The surface covered by this binder was a compact patch of short helices and connecting loops, where exposed hydrophobic side chains lay among glutamates and lysines. It belonged to a ribosomal protein S18 acetylase RimI-like enzyme from Bacteroidota.

The target sequence was: MTEIVGYRKDWAPYFKQFNMDWLEKYFVAEAYDIEVLSNPEKYIMEKGGDIYFITEGGIPKGTVALMYNEYGELELTKMGVDESAQGKGYGNLLIQHCIEKAKEMGAKDLILYSNTKLSPAIHLYKKFGFSEVPVEKSEYARCNIKMIKNLL

The starting design was a helical minibinder of 74 residues: SDLEEAEELFELAVEFLAKAFEKAEENEISIEEFEERLEEFGKLIESNGSKEHRKKMKELMEKYRKKVEELKKQ

A model of the two together, with the target as the first chain:
């Protein structure tokens, strides 16, 4: 049974591993990656954000986070799906879940940052109504595209 | 605890530096990009690490600087 569930402290290793997989494959980790992945409770949960997992039979297969940035904007970030579970539409389900949760949290907009190397993900975000906007400052040097979805 | 947080941060920094250096050896990133990560992670541990982690990071940075010099000679 496929389900999306909230954060559990004992699943912090899954959150870390699913994100390390794409970071190591496509990029080099940056200092903020290390800070967030070493303590998702401090950097996400305690700051009013949230972390979700998609599970198969109670086993985590993917994750995503909603994280407030220093400007108070709500960001969809740290999305990773286990390689064995790719191609099952889990990215779609995680994005849709984040949109629903962001609305429940009262956010006016949902933002994300990405890189043009991740072309399939950018196409997927556009399908969900995200639009490209100028990149200003990001916590990550690797990010060269910013997208926004109005939730009102 | 603060000590547990500092240990996890240090362990990840060490792991990611090793991965970044491998990429520099394989020409997937430039030596200059690796040097930027080395300084960035050094600052991260200087600001957030224990006294012991700061000492270990300084030693590790010296080792990588030597490895970078050898890589530049190739």
């Amino acid at each position: 049974m496929t389900e999306i569930v909230g954060y559990r402290k004992d699943w912090a290793p899954y959150f870390k591993q699913f994100n390390m997989d794409w970071l190591e494959k496509y990029f080099v980790a940056e200092a903020y990656d290390i800070e967030v992945l070493s303590n998702p409770e401090k950097y996400i949960m305690e700051k009013g954000g949230d972390i979700y997992f998609i599970t198969e039979g109670g086993i985590p297969k993917g994750t995503v986070a909603l994280m407030y940035n220093e400007y108070g904007e709500l960001e969809l970030t740290k999305m990773g799906v286990d390689e064995s579970a790719q191609g099952k539409g889990y990215g779609n389900l995680l994005i849709q879940h984040c949109i629903e949760k962001a609305k429940e949290m009262g956010a006016k907009d949902l933002i994300l940052y990405s890189n043009t190397k991740l072309s399939p993900a950018i196409h997927l975000y556009k399908k969900f109504g995200f639009s490209e906007v100028p990149v200003e400052k990001s916590e990550y040097a690797r990010c060269n595209i910013k997208m926004i979805k109005n939730l009102l | 605890s603060d000590l547990e947080e500092a240990e996890e941060l240090f362990e990840l920094a060490v792991e990611f530096l090793a991965k970044a250096f491998e990429k520099a050896e394989e020409n997937e990133i430039s030596i200059e990009e690796f040097e930027e990560r080395l300084e960035e992670f050094g600052k991260l541990i200087e600001s957030n690490g224990s006294k012991e982690h700061r000492k270990k990071m300084k030693e590790l940075m010296e080792k990588y600087r030597k490895k970078v010099e050898e890589l530049k000679k190739q």

Every structure here was computed, and every verdict on binding was a prediction from the modelled interface, not a measurement. At each step, a variant of the running best was compared with it, and replaced it only if it ranked higher.

The first step, p.Glu40Asp, made the modelled interaction much weaker. Glu40, on the binder's second helix, had rested against target Ala31, close to the like charge of target Glu30. Aspartate kept the charge but was one carbon shorter, and the binder could no longer be placed reliably, which suggested that reach mattered.

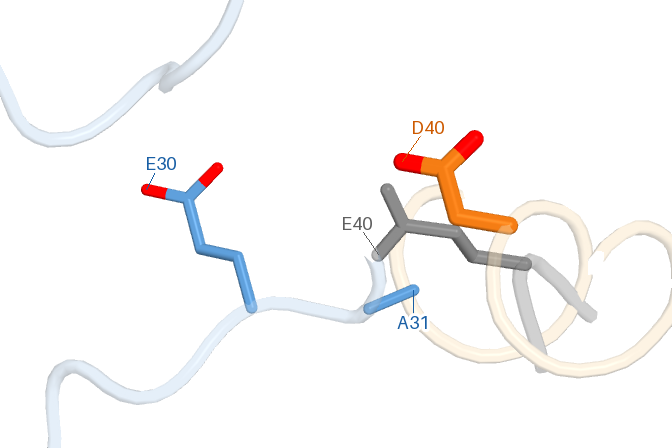
The change p.Glu40Asp beside target Glu30 and Ala31, with the old side chain in gray, the new one in orange and target residues in blue. In every panel, a dashed line is a polar contact in that particular model; the description keeps to bonds found in a majority of the models.

With p.Glu8Ile + p.Glu40Gln, the predicted interaction weakened sharply. Glu8, on the binder's first helix, had formed a salt bridge with target Lys16, which isoleucine could not make. Glutamine preserved the length at position 40 without the charge. No dependable complex emerged, and the blame could not be divided between the changes.

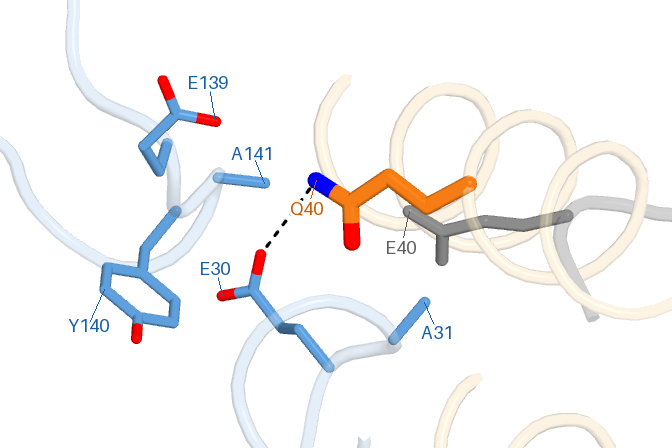
The change p.Glu40Gln, with target Glu30, Ala31, Glu139, Tyr140 and Ala141.

Next came p.Leu9Ile, and the modelled interaction got stronger. On the first helix, leucine had touched target Ile34 and Glu35. Isoleucine kept only Ile34, and binder Glu5 lost its hydrogen bond to target Asn39, so the contacts did not explain the gain. This variant became the running best.

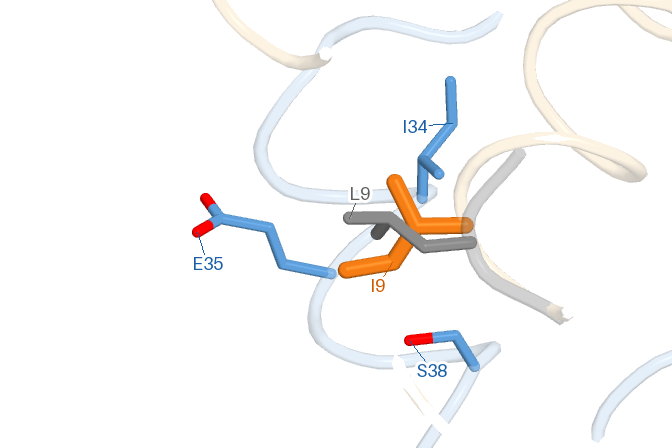
The change p.Leu9Ile, with target Ile34, Glu35 and Ser38.

On this new background, p.Glu40Asp left the computed interaction far weaker. In the running best, binder Glu40 lay against target Ala31 and hydrogen-bonded to its backbone. Aspartate hardly reached that residue, supporting the argument about length. Farther away, binder Glu5 exchanged a salt bridge with target Lys42 for a hydrogen bond to Asn39, and binder Leu12 lost some packing.

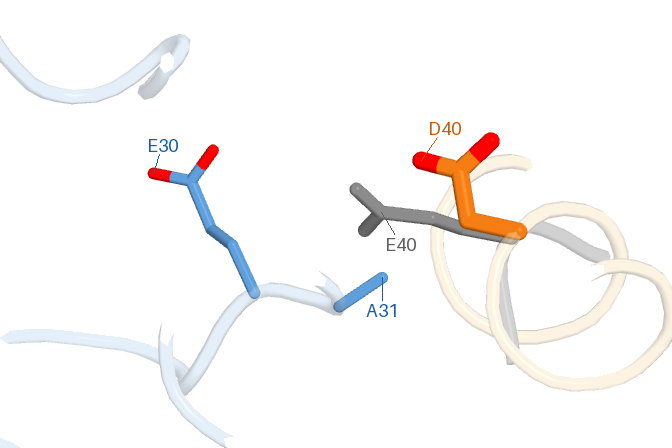
The change p.Glu40Asp, with target Glu30 and Ala31.

The step p.Leu12Arg greatly weakened the modelled interaction. Leu12, on the first helix, had nestled among target Lys16, Met20, Ile34, Leu37 and Ser38. With arginine there was no convincing bound arrangement, probably because a long, charged side chain suited neither the hydrophobic surface nor the nearby lysine.

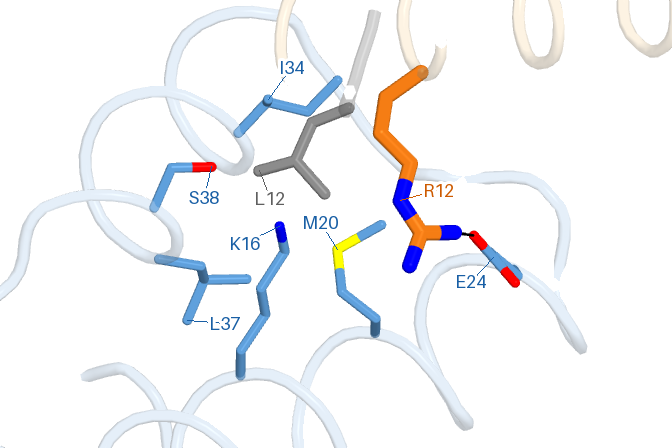
The change p.Leu12Arg, with target Lys16, Met20, Glu24, Ile34, Leu37 and Ser38.

After p.Glu40Asn, the predicted interaction was much weaker. Asparagine removed the like charge beside target Glu30, yet the binder's placement became uncertain. Like aspartate, it was presumably too short to hold the backbone of target Ala31.

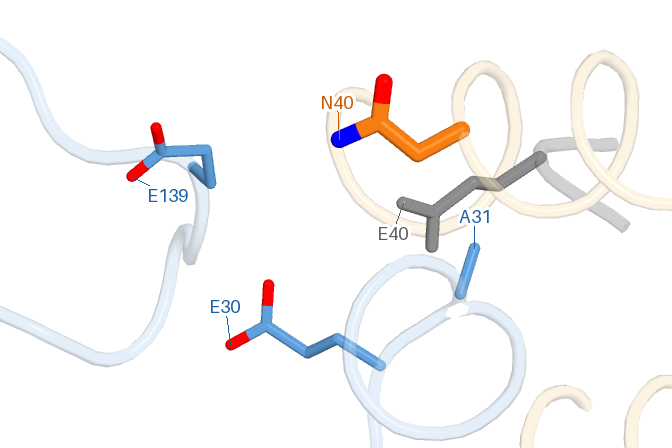
The change p.Glu40Asn, with target Glu30, Ala31 and Glu139.

The pair p.Glu33Met + p.Phe41Lys gave a far weaker modelled interaction. On the second helix, Glu33 had only grazed target Val28, whereas Phe41 had covered target Ala29, Glu30, Ala31 and Ile34. The variant had no trustworthy docked position. Trading that ring for a charge seemed the likelier cause, although neither change was tested alone.

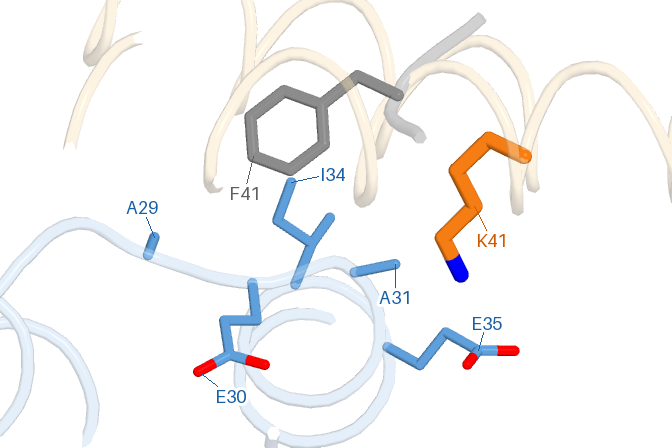
The change p.Phe41Lys, overlaid on the earlier design's pose, with target Ala29, Glu30, Ala31, Ile34 and Glu35.

With p.Glu8Met, the computed interaction got weaker. Methionine still touched target Ser38, as glutamate had, but gave up the salt bridge to target Lys16. Packing alone apparently could not replace the charge pair.

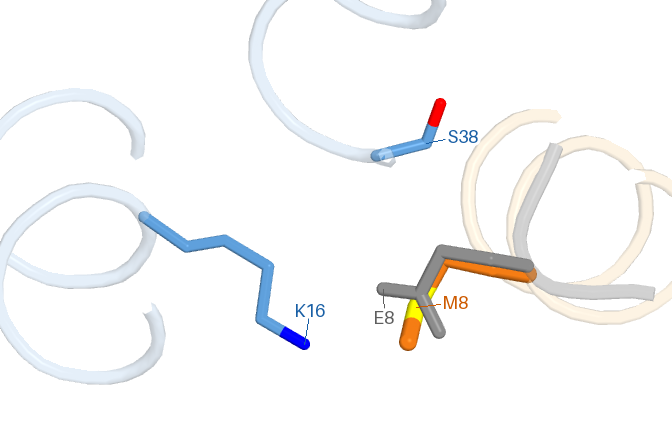
The change p.Glu8Met, with target Lys16 and Ser38.

Then p.Leu12Phe weakened the predicted interaction considerably. The ring retained most of leucine's partners but lost target Met20, and a new salt bridge from binder Lys19 to target Glu24 did not compensate. Taken with the arginine result, this suggested a site shaped for leucine and intolerant of larger side chains.

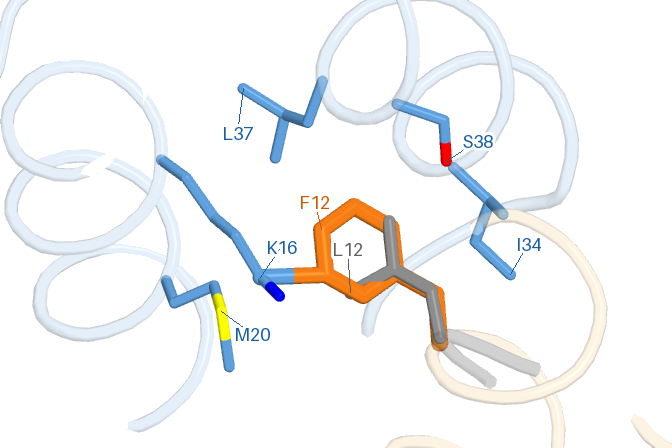
The change p.Leu12Phe, with target Lys16, Met20, Ile34, Leu37 and Ser38.

The step p.Glu15Tyr strengthened the modelled interaction. Glutamate at this first-helix position had only brushed target Met20. Tyrosine lay against both Met20 and Glu24 and hydrogen-bonded to the latter, so a ring with a polar tip plausibly suited this mixed surface. Binder Glu5 regained its hydrogen bond to target Asn39, while binder Leu12 lost touch with target Leu37 and Ser38. Tyr15 joined Ile9 in the running best.

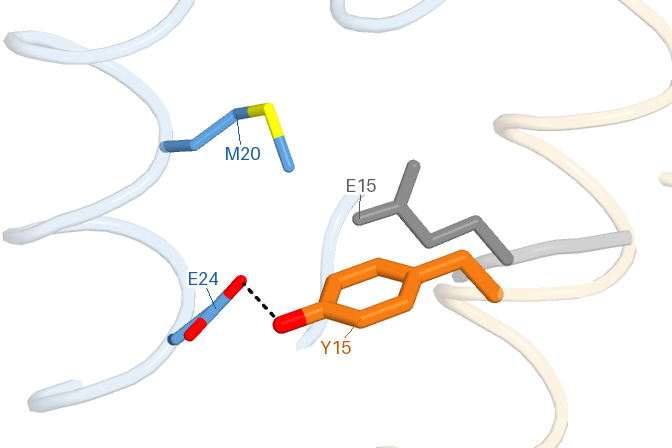
The change p.Glu15Tyr, with target Met20 and Glu24.

Under p.Leu44Pro, the computed interaction became much weaker. Leu44, on the second helix, had spanned target Ala31, Ile34 and Glu35, and proline reached only Ala31. Lacking a backbone amide hydrogen, proline may also have disturbed the helix.

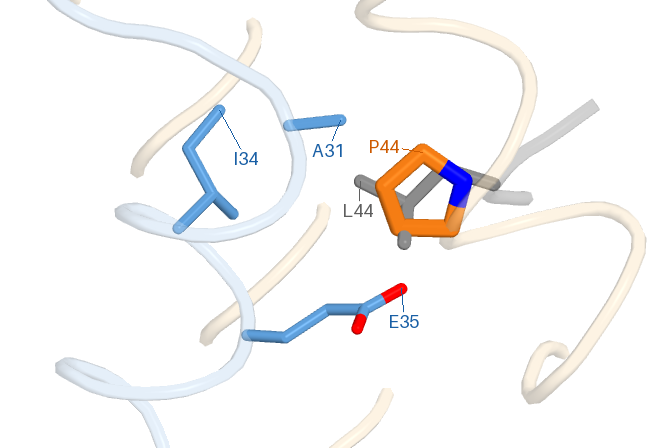
The change p.Leu44Pro, with target Ala31, Ile34 and Glu35.

Combining p.Phe41Asp + p.Leu44Val made the predicted interaction far weaker. Both original side chains had covered target Ala31 and Ile34, and without them no reliable binding mode was found. An acid near target Glu30 and a shorter hydrophobic side chain could each have hurt, but their effects were not separated.

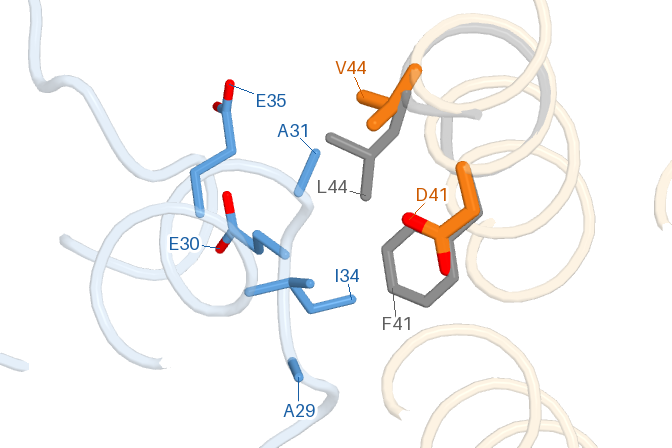
The changes p.Phe41Asp + p.Leu44Val, overlaid on the earlier design's pose, with target Ala29, Glu30, Ala31, Ile34 and Glu35.

After p.Asn48Lys, the modelled interaction was stronger. At the end of the second helix, asparagine had scarcely met target Glu35. The longer, positive lysine formed a salt bridge with it, which apparently outweighed the like charge of nearby target Lys42. Lys48 was carried forward.

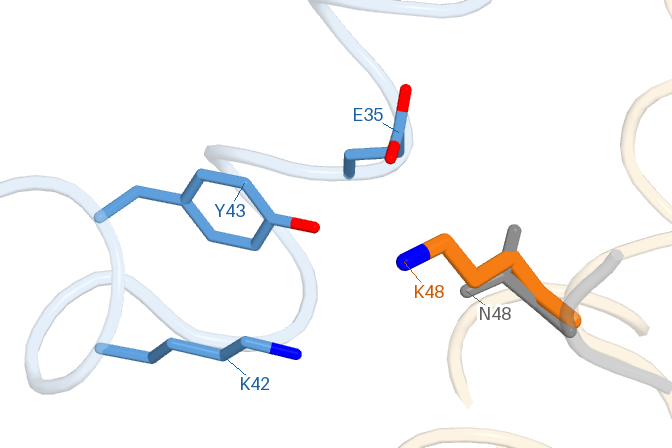
The change p.Asn48Lys, with target Glu35, Lys42 and Tyr43.

Next, p.Ala20Phe produced a much weaker computed interaction. The small alanine on the first helix had sat against target Val28, while phenylalanine met Phe27 and Ala29 instead. Binder Ile29 and Arg37 also lost Val28, and binder Lys23 lost its hydrogen bond to the backbone of target Glu24. The ring seemed to make its own contacts at the cost of the surrounding fit.

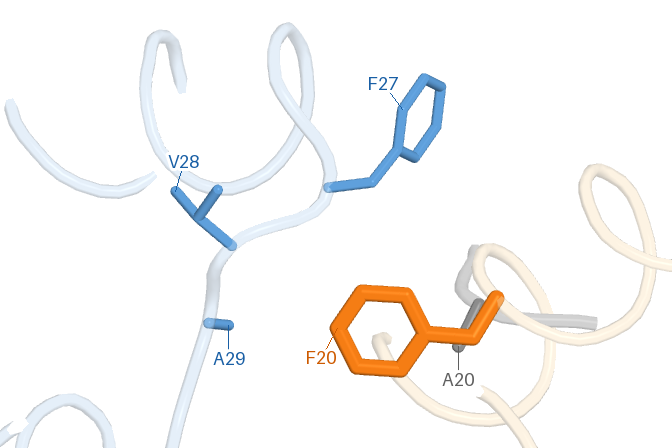
The change p.Ala20Phe, with target Phe27, Val28 and Ala29.

The step p.Lys48Met weakened the predicted interaction. Methionine still touched target Glu35 but could not form the salt bridge, and binder Ala20 lost contact with target Val28. Since both neutral residues at position 48 ranked below lysine, its charge was probably what helped.

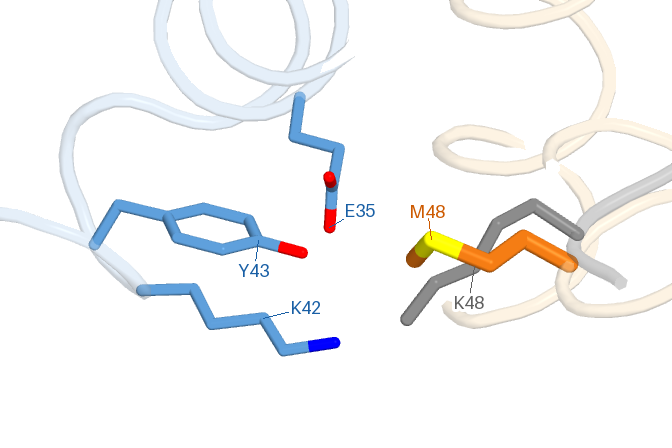
The change p.Lys48Met, with target Glu35, Lys42 and Tyr43.

With p.Glu26Asn + p.Ser47Arg, the modelled interaction grew stronger. Binder position 26, on the first helix, had no lasting contact with the target before or after. Ser47, on the second, had none either, but arginine there took over the salt bridge to target Glu35 from binder Lys48. That made Arg47 the likelier contributor, though no variant isolated it. Both changes entered the running best.

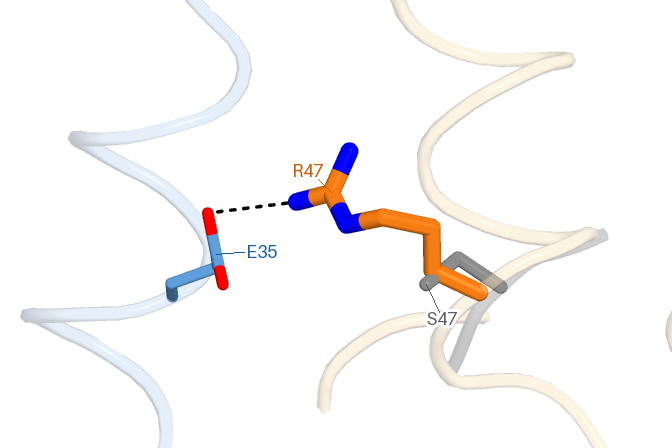
The change p.Ser47Arg, with target Glu35.

Then came p.Leu44Phe, and the computed interaction got far weaker. Phenylalanine touched target Ala31, Ile34 and Glu35, just as leucine had, and binder Lys48 even recovered its salt bridge to Glu35. The contacts did not account for the loss, though the ring may have fitted less comfortably.

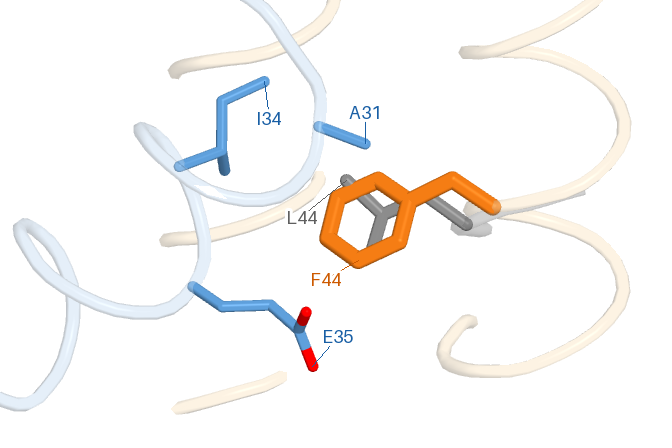
The change p.Leu44Phe, with target Ala31, Ile34 and Glu35.

The best design of the series therefore carried p.Leu9Ile + p.Glu15Tyr + p.Glu26Asn + p.Ser47Arg + p.Asn48Lys. Its modelled interaction was far stronger than that of the start, and its interface was predicted with confidence.

Its sequence was: SDLEEAEEIFELAVYFLAKAFEKAENNEISIEEFEERLEEFGKLIERKGSKEHRKKMKELMEKYRKKVEELKKQ

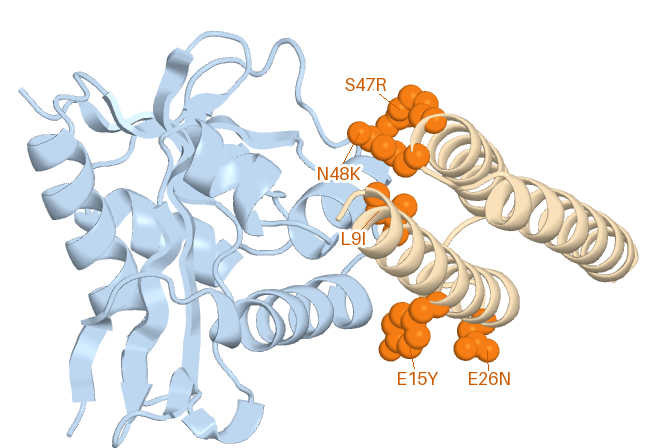
The whole final complex, with the target in pale blue, the binder in pale orange and the side chains that differed from the start as orange spheres.

What, then, did this target want from a binder? At the centre, the predictions favored closely fitted hydrophobic side chains around target Ile34, supplied by binder Ile9, Leu12, Phe41 and Leu44, alongside Phe16, which was never varied. They also favored a small residue at binder position 20, against target Val28, and a tyrosine at position 15, across target Met20 and Glu24.

Around that centre, they favored polar side chains with suitable charge and reach: binder Glu8 for target Lys16, binder Glu40 for the backbone of target Ala31, and long, positive residues at binder positions 47 and 48, near target Glu35. They argued against putting charges into the hydrophobic centre, phenylalanine at position 12, 20 or 44, or proline at 44. They also disfavored shortening Glu40 and trading a salt bridge at the rim for packing alone.